# Mutating a minibinder against a Burkholderia thioesterase-like protein

The starting design is a 75-residue minibinder that lays a proline-rich loop, a short strand and two helices against its target, a fluoroacetyl-CoA-specific thioesterase-like domain-containing protein from Burkholderia. All structures and binding outcomes here are computed predictions, with nothing measured at the bench.

Target sequence: MPAKRTTVAKAMGIPKPGEYRRDAEACDPEMLSMSALMGLVEAACVDAMSGRIRGDECSIGRMTHVTHLAPTPSDVPVFVTATFRTFDGERYWFDVVAADAAGPVASVSHARSIVERAALEFQCASRRSCVGKIDSSC

Starting binder: QPPPPPNVPSVYVVAPPSGSGRSPKELRRLLIKAARWVLRYLRRQRRERGGDDEEDEDEEETEEAIEALIRELEQ

Backbone model:
Amino acid sequence: MPAKRTTVAKAMGIPKPGEYRRDAEACDPEMLSMSALMGLVEAACVDAMSGRIRGDECSIGRMTHVTHLAPTPSDVPVFVTATFRTFDGERYWFDVVAADAAGPVASVSHARSIVERAALEFQCASRRSCVGKIDSSC
Amino acid sequence: QPPPPPNVPSVYVVAPPSGSGRSPKELRRLLIKAARWVLRYLRRQRRERGGDDEEDEDEEETEEAIEALIRELEQ
């Protein structure tokens, strides 16, 4: 029997107090930074994939496209949701929406691949070796 | 024979730092308002695509997950 293509996971993360950060441009008052927002987008997509990842696998981010629609003040919650859109043969594509009580904060397209953990570790080791040798043989 | 894609909606909430001056009850109310906005947005997007596409199943599951979360928060 072919497996249904639907799975449902809810992840409600309540980040620690220090996860609100100033914008990289040092805006005041404090607001959710673009970098923190990208972390939330990635976390939501990772959680969405968690039932699909085997112990010898992990997911790796491949692309993120963000339209940042509004700043979010530091004293309100932000709701982030990720919906699977399509698998293109290599990457899983997600649509991600973030909002606060006043409305939209960001609209995001994010892509991830499932890779073998050992293969990723080997690639990292190879790059470290190339950097340490300062030659073109890598 | 491509591998089955993940079809998992995820909901993530960022709470403001403690000491923000808002009570837990007020924070829940604000979160519910944000979640309702996303629910309306997703429903509108699905209607604008015609609403009967097989790929709408993932969006319907996301909407159901948001509805369930709202019910949980209202309790």
């Amino acid at each position: 029997m072919p497996a249904k293509r639907t799975t449902v996971a809810k992840a409600m993360g309540i980040p620690k107090p220090g996860e609100y950060r100033r914008d990289a441009e040092a805006c005041d008052p404090e607001m959710l930074s673009m970098s923190a927002l990208m972390g939330l987008v990635e976390a939501a997509c990772v959680d969405a994939m968690s039932g699909r990842i085997r112990g010898d696998e992990c997911s790796i981010g491949r692309m993120t496209h963000v339209t940042h629609l509004a700043p979010t003040p530091s004293d309100v919650p932000v709701f982030v949701t990720a919906t699977f859109r399509t698998f293109d043969g290599e990457r899983y594509w997600f649509d991600v929406v973030a909002a606060d009580a006043a409305g939209p904060v960001a609209s995001v397209s994010h892509a991830r691949s499932i890779v073998e953990r050992a293969a990723l570790e080997f690639q990292c080791a190879s790059r470290r070796s190339c950097v340490g040798k300062i030659d073109s043989s890598c | 024979q491509p591998p089955p894609p993940p079809n998992v909606p995820s909901v993530y909430v960022v709470a403001p730092p403690s000491g923000s001056g808002r009570s837990p009850k007020e924070l829940r109310r604000l979160l519910i308002k944000a979640a309702r906005w996303v629910l309306r947005y997703l429903r509108r997007q699905r209607r604008e695509r015609g609403g009967d596409d097989e790929e709408d199943e993932d969006e319907e599951e996301t909407e159901e997950a948001i509805e369930a979360l709202i019910r949980e928060l209202e309790q």

The binder's opening loop rests near target Arg52, Phe84 and Tyr92. Its strand makes backbone hydrogen bonds to target Val78, Val80 and Ala82, while its helices cover target Phe79 and the stretch from Val97 to Pro104.

## Round 1: Ser10→Ile/Lys33→Leu

Does binding get worse or better with Ser10→Ile/Lys33→Leu? Most likely neither, by the prediction, so the starting design remains the parent, the base for further mutations.

Binder Ser10 hydrogen-bonds to the backbone of target Ala44 and Ala82, whereas isoleucine leans on target Thr7. Leu33 touches target Ala101 just as lysine does. The serine's bonds appear dispensable here.

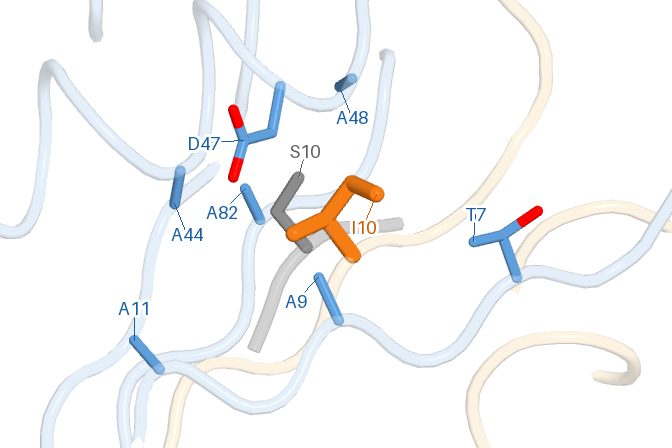
Ser10→Ile, with the old side chain gray, the new one orange, and target residues including Thr7, Ala44 and Ala82 blue. Throughout, dashed lines are the polar contacts of just the one model drawn; the text follows the consensus of the predictions, so the two can differ.

## Round 2: Ser10→Asp/Ala34→Gln

Is Ser10→Asp/Ala34→Gln a better binder, a worse one, or equivalent? A far worse one, as modelled, and the parent stays.

The variant finds no reliable placement, leaving no new contacts to read. Aspartate may bring unwelcome charge near target Asp47, or glutamine may crowd the spot where binder Ala34 meets target Asp100.

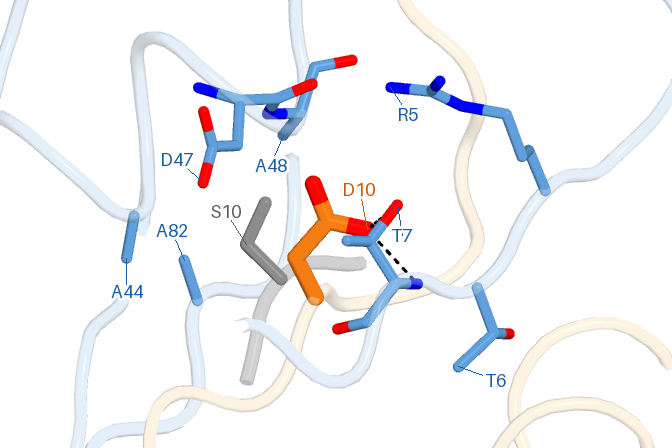
Ser10→Asp beside target Thr7, Ala44, Asp47 and Ala82.

## Round 3: Tyr12→Ile/Lys33→Arg

Does Tyr12→Ile/Lys33→Arg turn this into a better or a worse binder? A better one, says the prediction, and it becomes the parent.

Binder Ile12 keeps the backbone bond to target Val80 and packs against Ala43 and Ala44, where tyrosine meets Leu40 and Ala43. Binder Arg33 adds a hydrogen bond to the backbone of target Ala101. That bond or isoleucine's preference for strands could explain the gain.

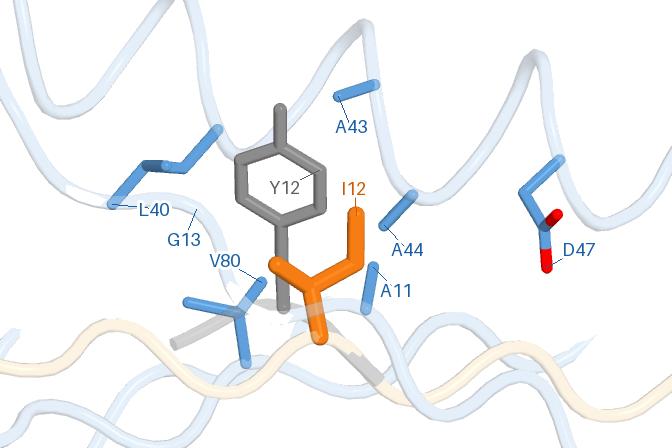
Tyr12→Ile among target Leu40, Ala43, Ala44 and Val80.

## Round 4: Ser10→Asp/Val38→Leu

Is Ser10→Asp/Val38→Leu predicted to be the better binder here? No, it is predicted far worse and is dropped.

In this parent, binder Ser10 hydrogen-bonds to target Ala44, Asp47, Thr81 and Ala82. Aspartate merely grazes the target strand, possibly repelled by Asp47. Binder Leu38 keeps target Phe79 and adds Thr81, but binder Arg33 loses its hydrogen bond.

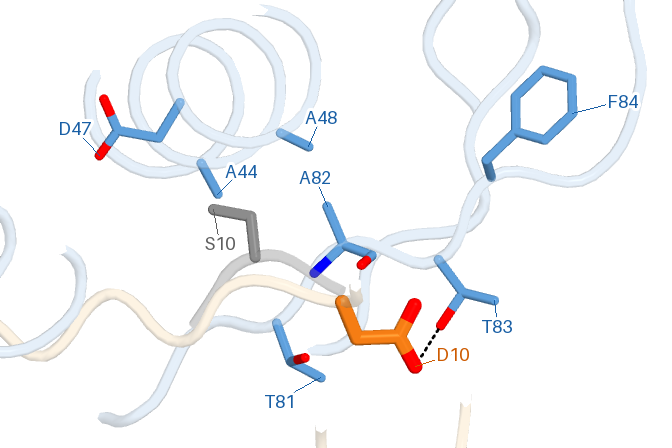
Ser10→Asp with target Ala44, Asp47 and Thr81 through Phe84.

## Round 5: Pro4→Ser/Leu30→Ile

Is Pro4→Ser/Leu30→Ile deleterious to binding? Yes, severely so in the prediction, and the parent stands.

Binder position 4 touches target Arg52 either way. In the first helix, Leu30 spans target Val76, Pro77 and Ala101, while isoleucine reaches only Pro77. Branching closer to the backbone may make it a poorer bridge between these target loops.

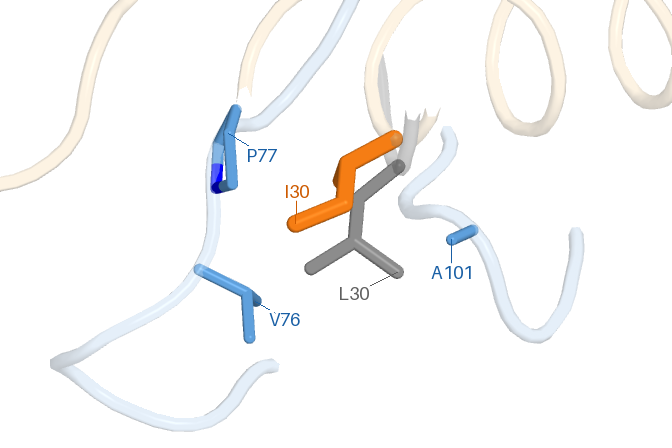
Leu30→Ile next to target Val76, Pro77 and Ala101.

## Round 6: Pro4→Ser/Val8→Phe/Trp37→Ala/Leu69→Ile

In which direction does Pro4→Ser/Val8→Phe/Trp37→Ala/Leu69→Ile push predicted binding? Upward, and all four mutations pass into the new parent.

Binder Val8 rests on target Arg5, but phenylalanine settles among target Ala48, Met49, Arg52, Phe84, Tyr92 and Phe94. The other mutations shed contact: Ser4 leaves target Arg52, Ala37 keeps target Gly103 but loses Ala99 and Pro104, and Ile69 only brushes target Phe79 and Ala9. Filling a largely hydrophobic pocket with a ring is a plausible cause, though it is not tested alone.

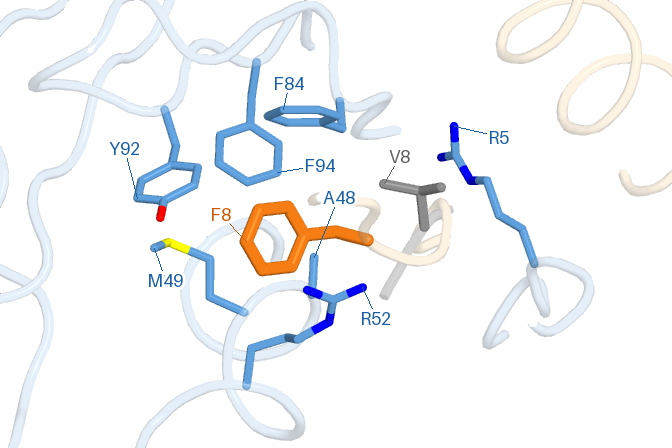
Val8→Phe with target Arg5, Met49, Arg52, Phe84, Tyr92 and Phe94.

## Round 7: Pro6→Ala/Val14→Pro

Does binding get worse or better with Pro6→Ala/Val14→Pro? Worse, most likely, according to the model, so neither is kept.

Binder Ala6 loses proline's faint contacts. Val14 makes backbone bonds to target Lys10 and Met12 and touches Phe79, whereas Pro14 just rests against target Met12 and Ile14. Proline lacks the amide hydrogen used in strand pairing, which may be why the binder shifts.

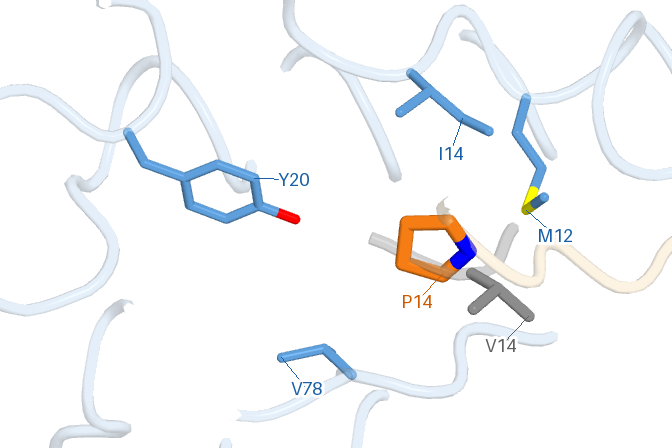
Val14→Pro near target Met12, Ile14 and Val78, with the parent laid onto the new pose.

## Round 8: Leu30→Phe/Ala37→Met

How does Leu30→Phe/Ala37→Met rate: better, worse or equivalent? It is a worse binder by computation, and the parent holds.

Both larger side chains keep their partners: target Pro77 and Ala101 for Phe30, and target Gly103 for Met37. Nearby, binder Arg33 loses its bond to target Ala101 and binder Tyr41 its packing against target Ser107, so the bulk may nudge the helix.

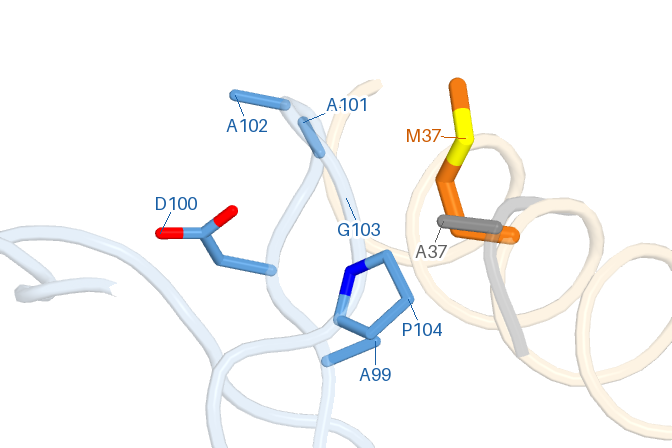
Ala37→Met alongside target Ala99 through Pro104.

## Round 9: Phe8→Tyr/Val14→Ala/Ala34→Thr/Arg49→Phe

Does Phe8→Tyr/Val14→Ala/Ala34→Thr/Arg49→Phe make a better or a worse binder? A much worse one is predicted, and the set is discarded.

The binder shifts, and Tyr8 lies outside the aromatic pocket, against target Lys4, Arg5, Thr7 and Ala48, perhaps because its hydroxyl is costly to bury. Ala14 moves to target Leu40 and Val78, and Thr34 adds target Phe79 and Ala101. Phe49 removes a like-charge pairing with target Arg85 but finds no lasting partner. The blame cannot be divided among them.

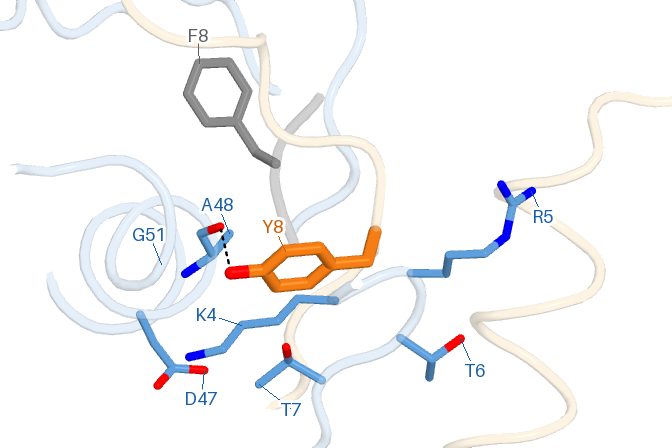
Phe8→Tyr near target Lys4, Arg5, Thr7 and Ala48, with the parent laid onto the new pose.

## Round 10: Leu31→Phe/Tyr41→Phe

Is Leu31→Phe/Tyr41→Phe predicted to be the better binder? No, it is predicted worse, so the parent remains.

Binder Phe41 preserves tyrosine's packing against target Leu69, Val97, Pro104 and Ser107, but has no hydroxyl to bond with Ser107. Binder Phe31 keeps target Pro77 and loses Phe79. Either loss could matter.

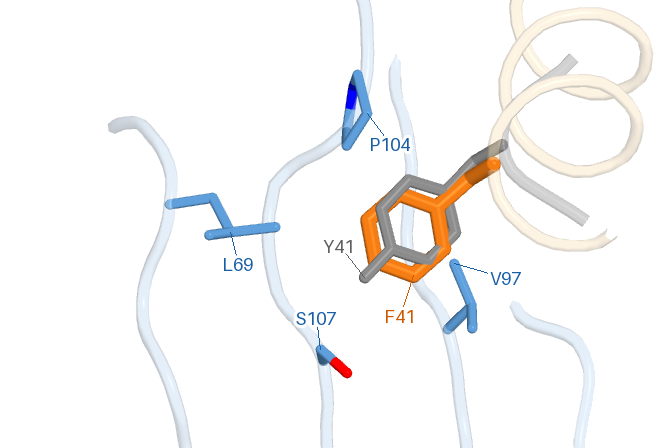
Tyr41→Phe facing target Leu69, Val97, Pro104 and Ser107.

## Round 11: Ala34→Tyr/Thr62→Tyr

Is Ala34→Tyr/Thr62→Tyr deleterious to binding? Yes, the expected damage is large, and neither mutation is kept.

The model cannot place this variant with confidence. In the parent, binder Ala34 sits against target Asp100, and binder Thr62 hydrogen-bonds to target Thr83. One or both sites probably lack room for a ring.

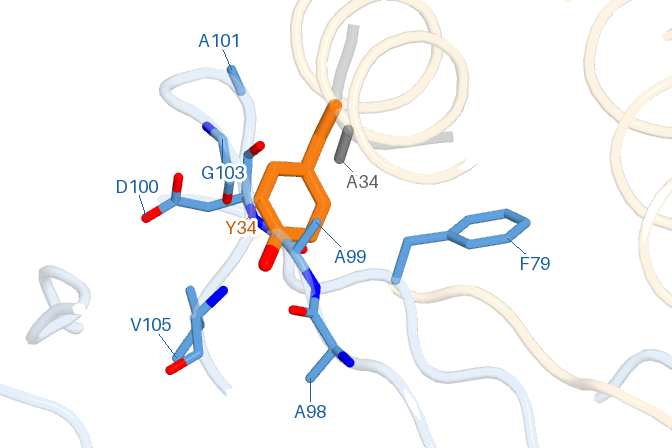
Ala34→Tyr near target Phe79, Asp100 and Ala101, with the variant laid onto the parent's pose.

## Round 12: Pro5→Lys/Leu30→Val

Which way does Pro5→Lys/Leu30→Val push computed binding? Sharply downward, leaving the parent in place.

Binder Lys5 reaches target Phe84, where proline only skims Pro2 and Arg52, and binder Val30 retains leucine's partners. These contacts do not explain the drop. Losses elsewhere may contribute, including binder Arg22's salt bridge to target Asp75 and binder Arg33's bond to target Ala101.

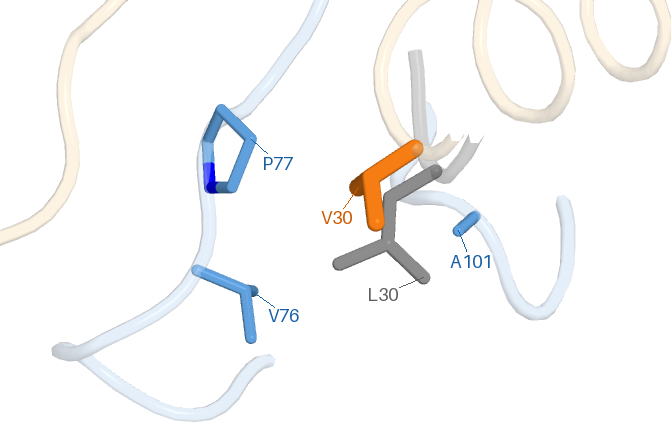
Leu30→Val beside target Val76, Pro77 and Ala101.

## Round 13: Val13→Thr/Leu30→Lys/Val38→Glu/Thr62→Ser

Does binding get worse or better with Val13→Thr/Leu30→Lys/Val38→Glu/Thr62→Ser? Far worse, the prediction says, and the parent carries on.

No dependable pose emerges. Binder Val38 normally lies on target Phe79, Val97 and Ala99, and binder Leu30 on target Pro77 and Ala101. Burying charges against these nonpolar surfaces is probably costly, though the two milder mutations may contribute.

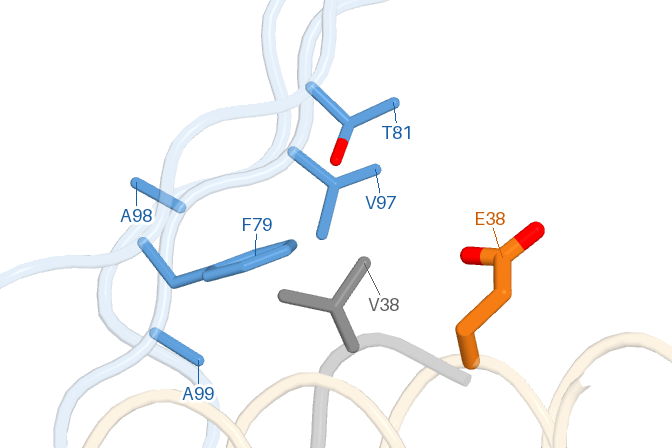
Val38→Glu near target Phe79, Val97 and Ala99, with the variant laid onto the parent's pose.

## Round 14: Ile12→Val/Val13→Phe

Is Ile12→Val/Val13→Phe better, worse or equivalent? It is modelled as a worse binder and set aside.

The backbone bond to target Val80 and the contact with Ala44 pass from binder position 13 to 12, while Phe13 meets target Met12 and Phe79. This suggests that the strand slips by a residue. Binder Tyr41 also loses hold of target Ser107.

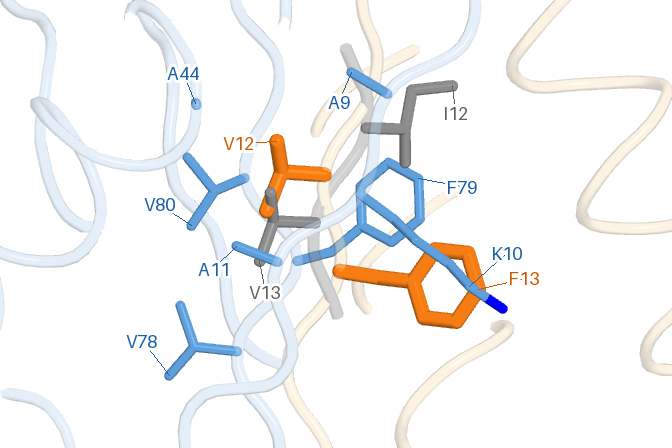
Ile12→Val/Val13→Phe with target Ala44, Phe79 and Val80.

## Round 15: Asn7→Leu/Phe8→Ile/Ile12→Pro/Ser18→Lys

Does Asn7→Leu/Phe8→Ile/Ile12→Pro/Ser18→Lys yield a better or a worse binder? A worse one, as predicted, so the parent is unchanged.

The binder moves, and Leu7, Ile8 and Lys18 find no stable partners. Gone are their predecessors' bond to target Arg52, pocket packing and bond to target Ser74, respectively. Binder Pro12 touches target Met12 but lacks isoleucine's backbone bonds. Several anchors seem to loosen together.

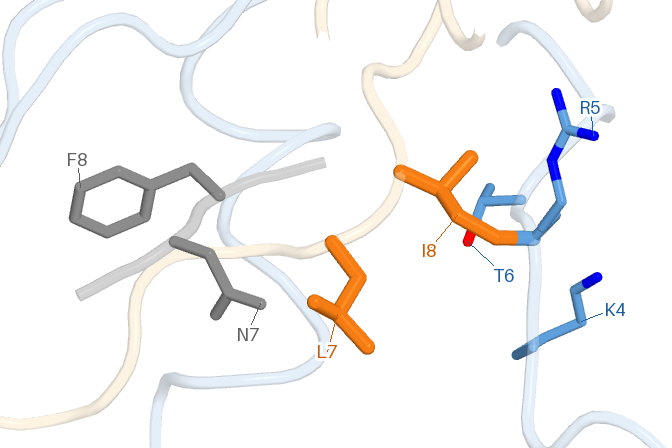
Asn7→Leu/Phe8→Ile near target Lys4, Arg5 and Thr6, with the parent laid onto the new pose.

## Round 16: Ala34→Leu/Ala37→Gly

Is Ala34→Leu/Ala37→Gly predicted to be the better binder? No, it is predicted far worse and goes no further.

The parent's alanines lie against target Asp100 and Gly103, and the variant has no trustworthy placement. As with earlier replacements of binder Ala34, crowding is plausible, and glycine may also destabilize the helix.

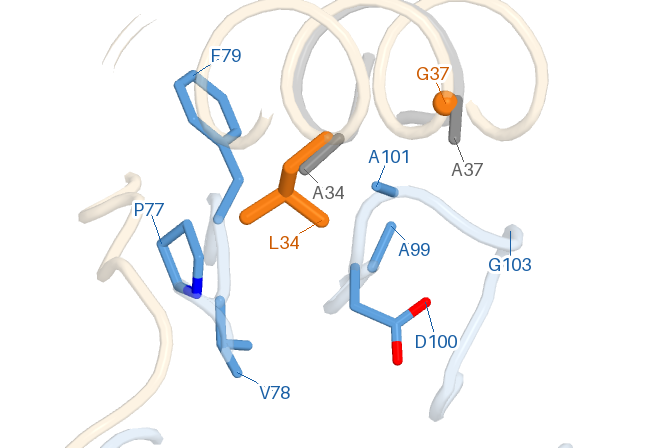
Ala34→Leu/Ala37→Gly near target Phe79, Asp100 and Gly103, with the variant laid onto the parent's pose.

## Round 17: Ser10→Pro/Val11→Gly

Is Ser10→Pro/Val11→Gly deleterious to binding? No, it is predicted to be advantageous, and both mutations are kept.

Binder Pro10 gives up serine's backbone bond to target Val8 and makes only light contact. Gly11 loses valine's packing against target Ala44, Asp47 and Ala48 but still pairs with Ala82. Meanwhile, binder Ile12 gains a backbone hydrogen bond to target Asp47, and binder Val13 reaches target Ala43. A rigid proline beside a flexible glycine may help the strand seat itself.

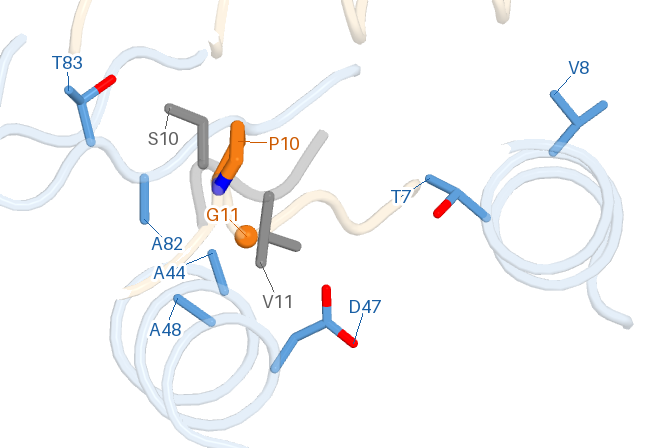
Ser10→Pro/Val11→Gly beside target Ala44, Asp47, Ala48 and Ala82.

## What this target wants

The best design comes from round 17 and carries Pro4→Ser/Val8→Phe/Ser10→Pro/Val11→Gly/Tyr12→Ile/Lys33→Arg/Trp37→Ala/Leu69→Ile. It is predicted to bind far better than the start, with a confidently modelled interface.

Final binder: QPPSPPNFPPGIVVAPPSGSGRSPKELRRLLIRAARAVLRYLRRQRRERGGDDEEDEDEEETEEAIEAIIRELEQ

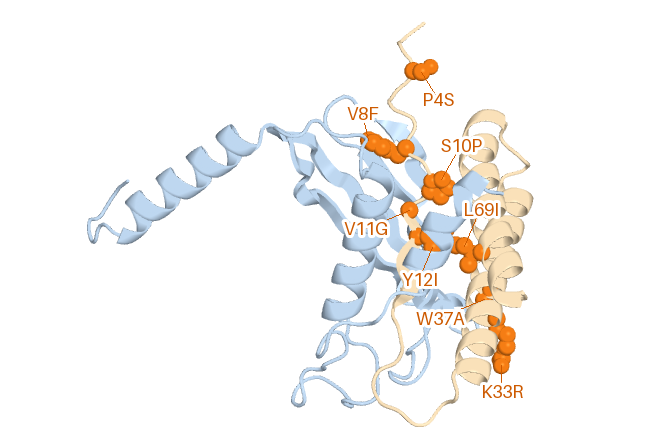
The final complex, with the target pale blue, the binder pale orange and side chains that differ from the start as orange spheres.

Because the mutations come in groups, single-position preferences are inferences. The predictions favor phenylalanine at binder position 8, in the pocket lined by target Met49, Phe84, Tyr92 and Phe94. They also favor binder Pro10 and Gly11 leading into a strand of modest hydrophobic residues that pairs with target Val78, Val80 and Ala82.

Along the binder's first helix, they favor aliphatic Leu30, Leu31 and Val38 over the patch around target Pro77 and Phe79, and small alanines at binder positions 34 and 37. Binder Arg22, Arg33 and Tyr41 supply polar links to target Asp75, Ala101 and Ser107, respectively.

The predictions disfavor binders with aspartate at position 10, anything larger than alanine at 34, any tested replacement for Leu30, charge on the nonpolar patch, or proline within the strand at 12 or 14.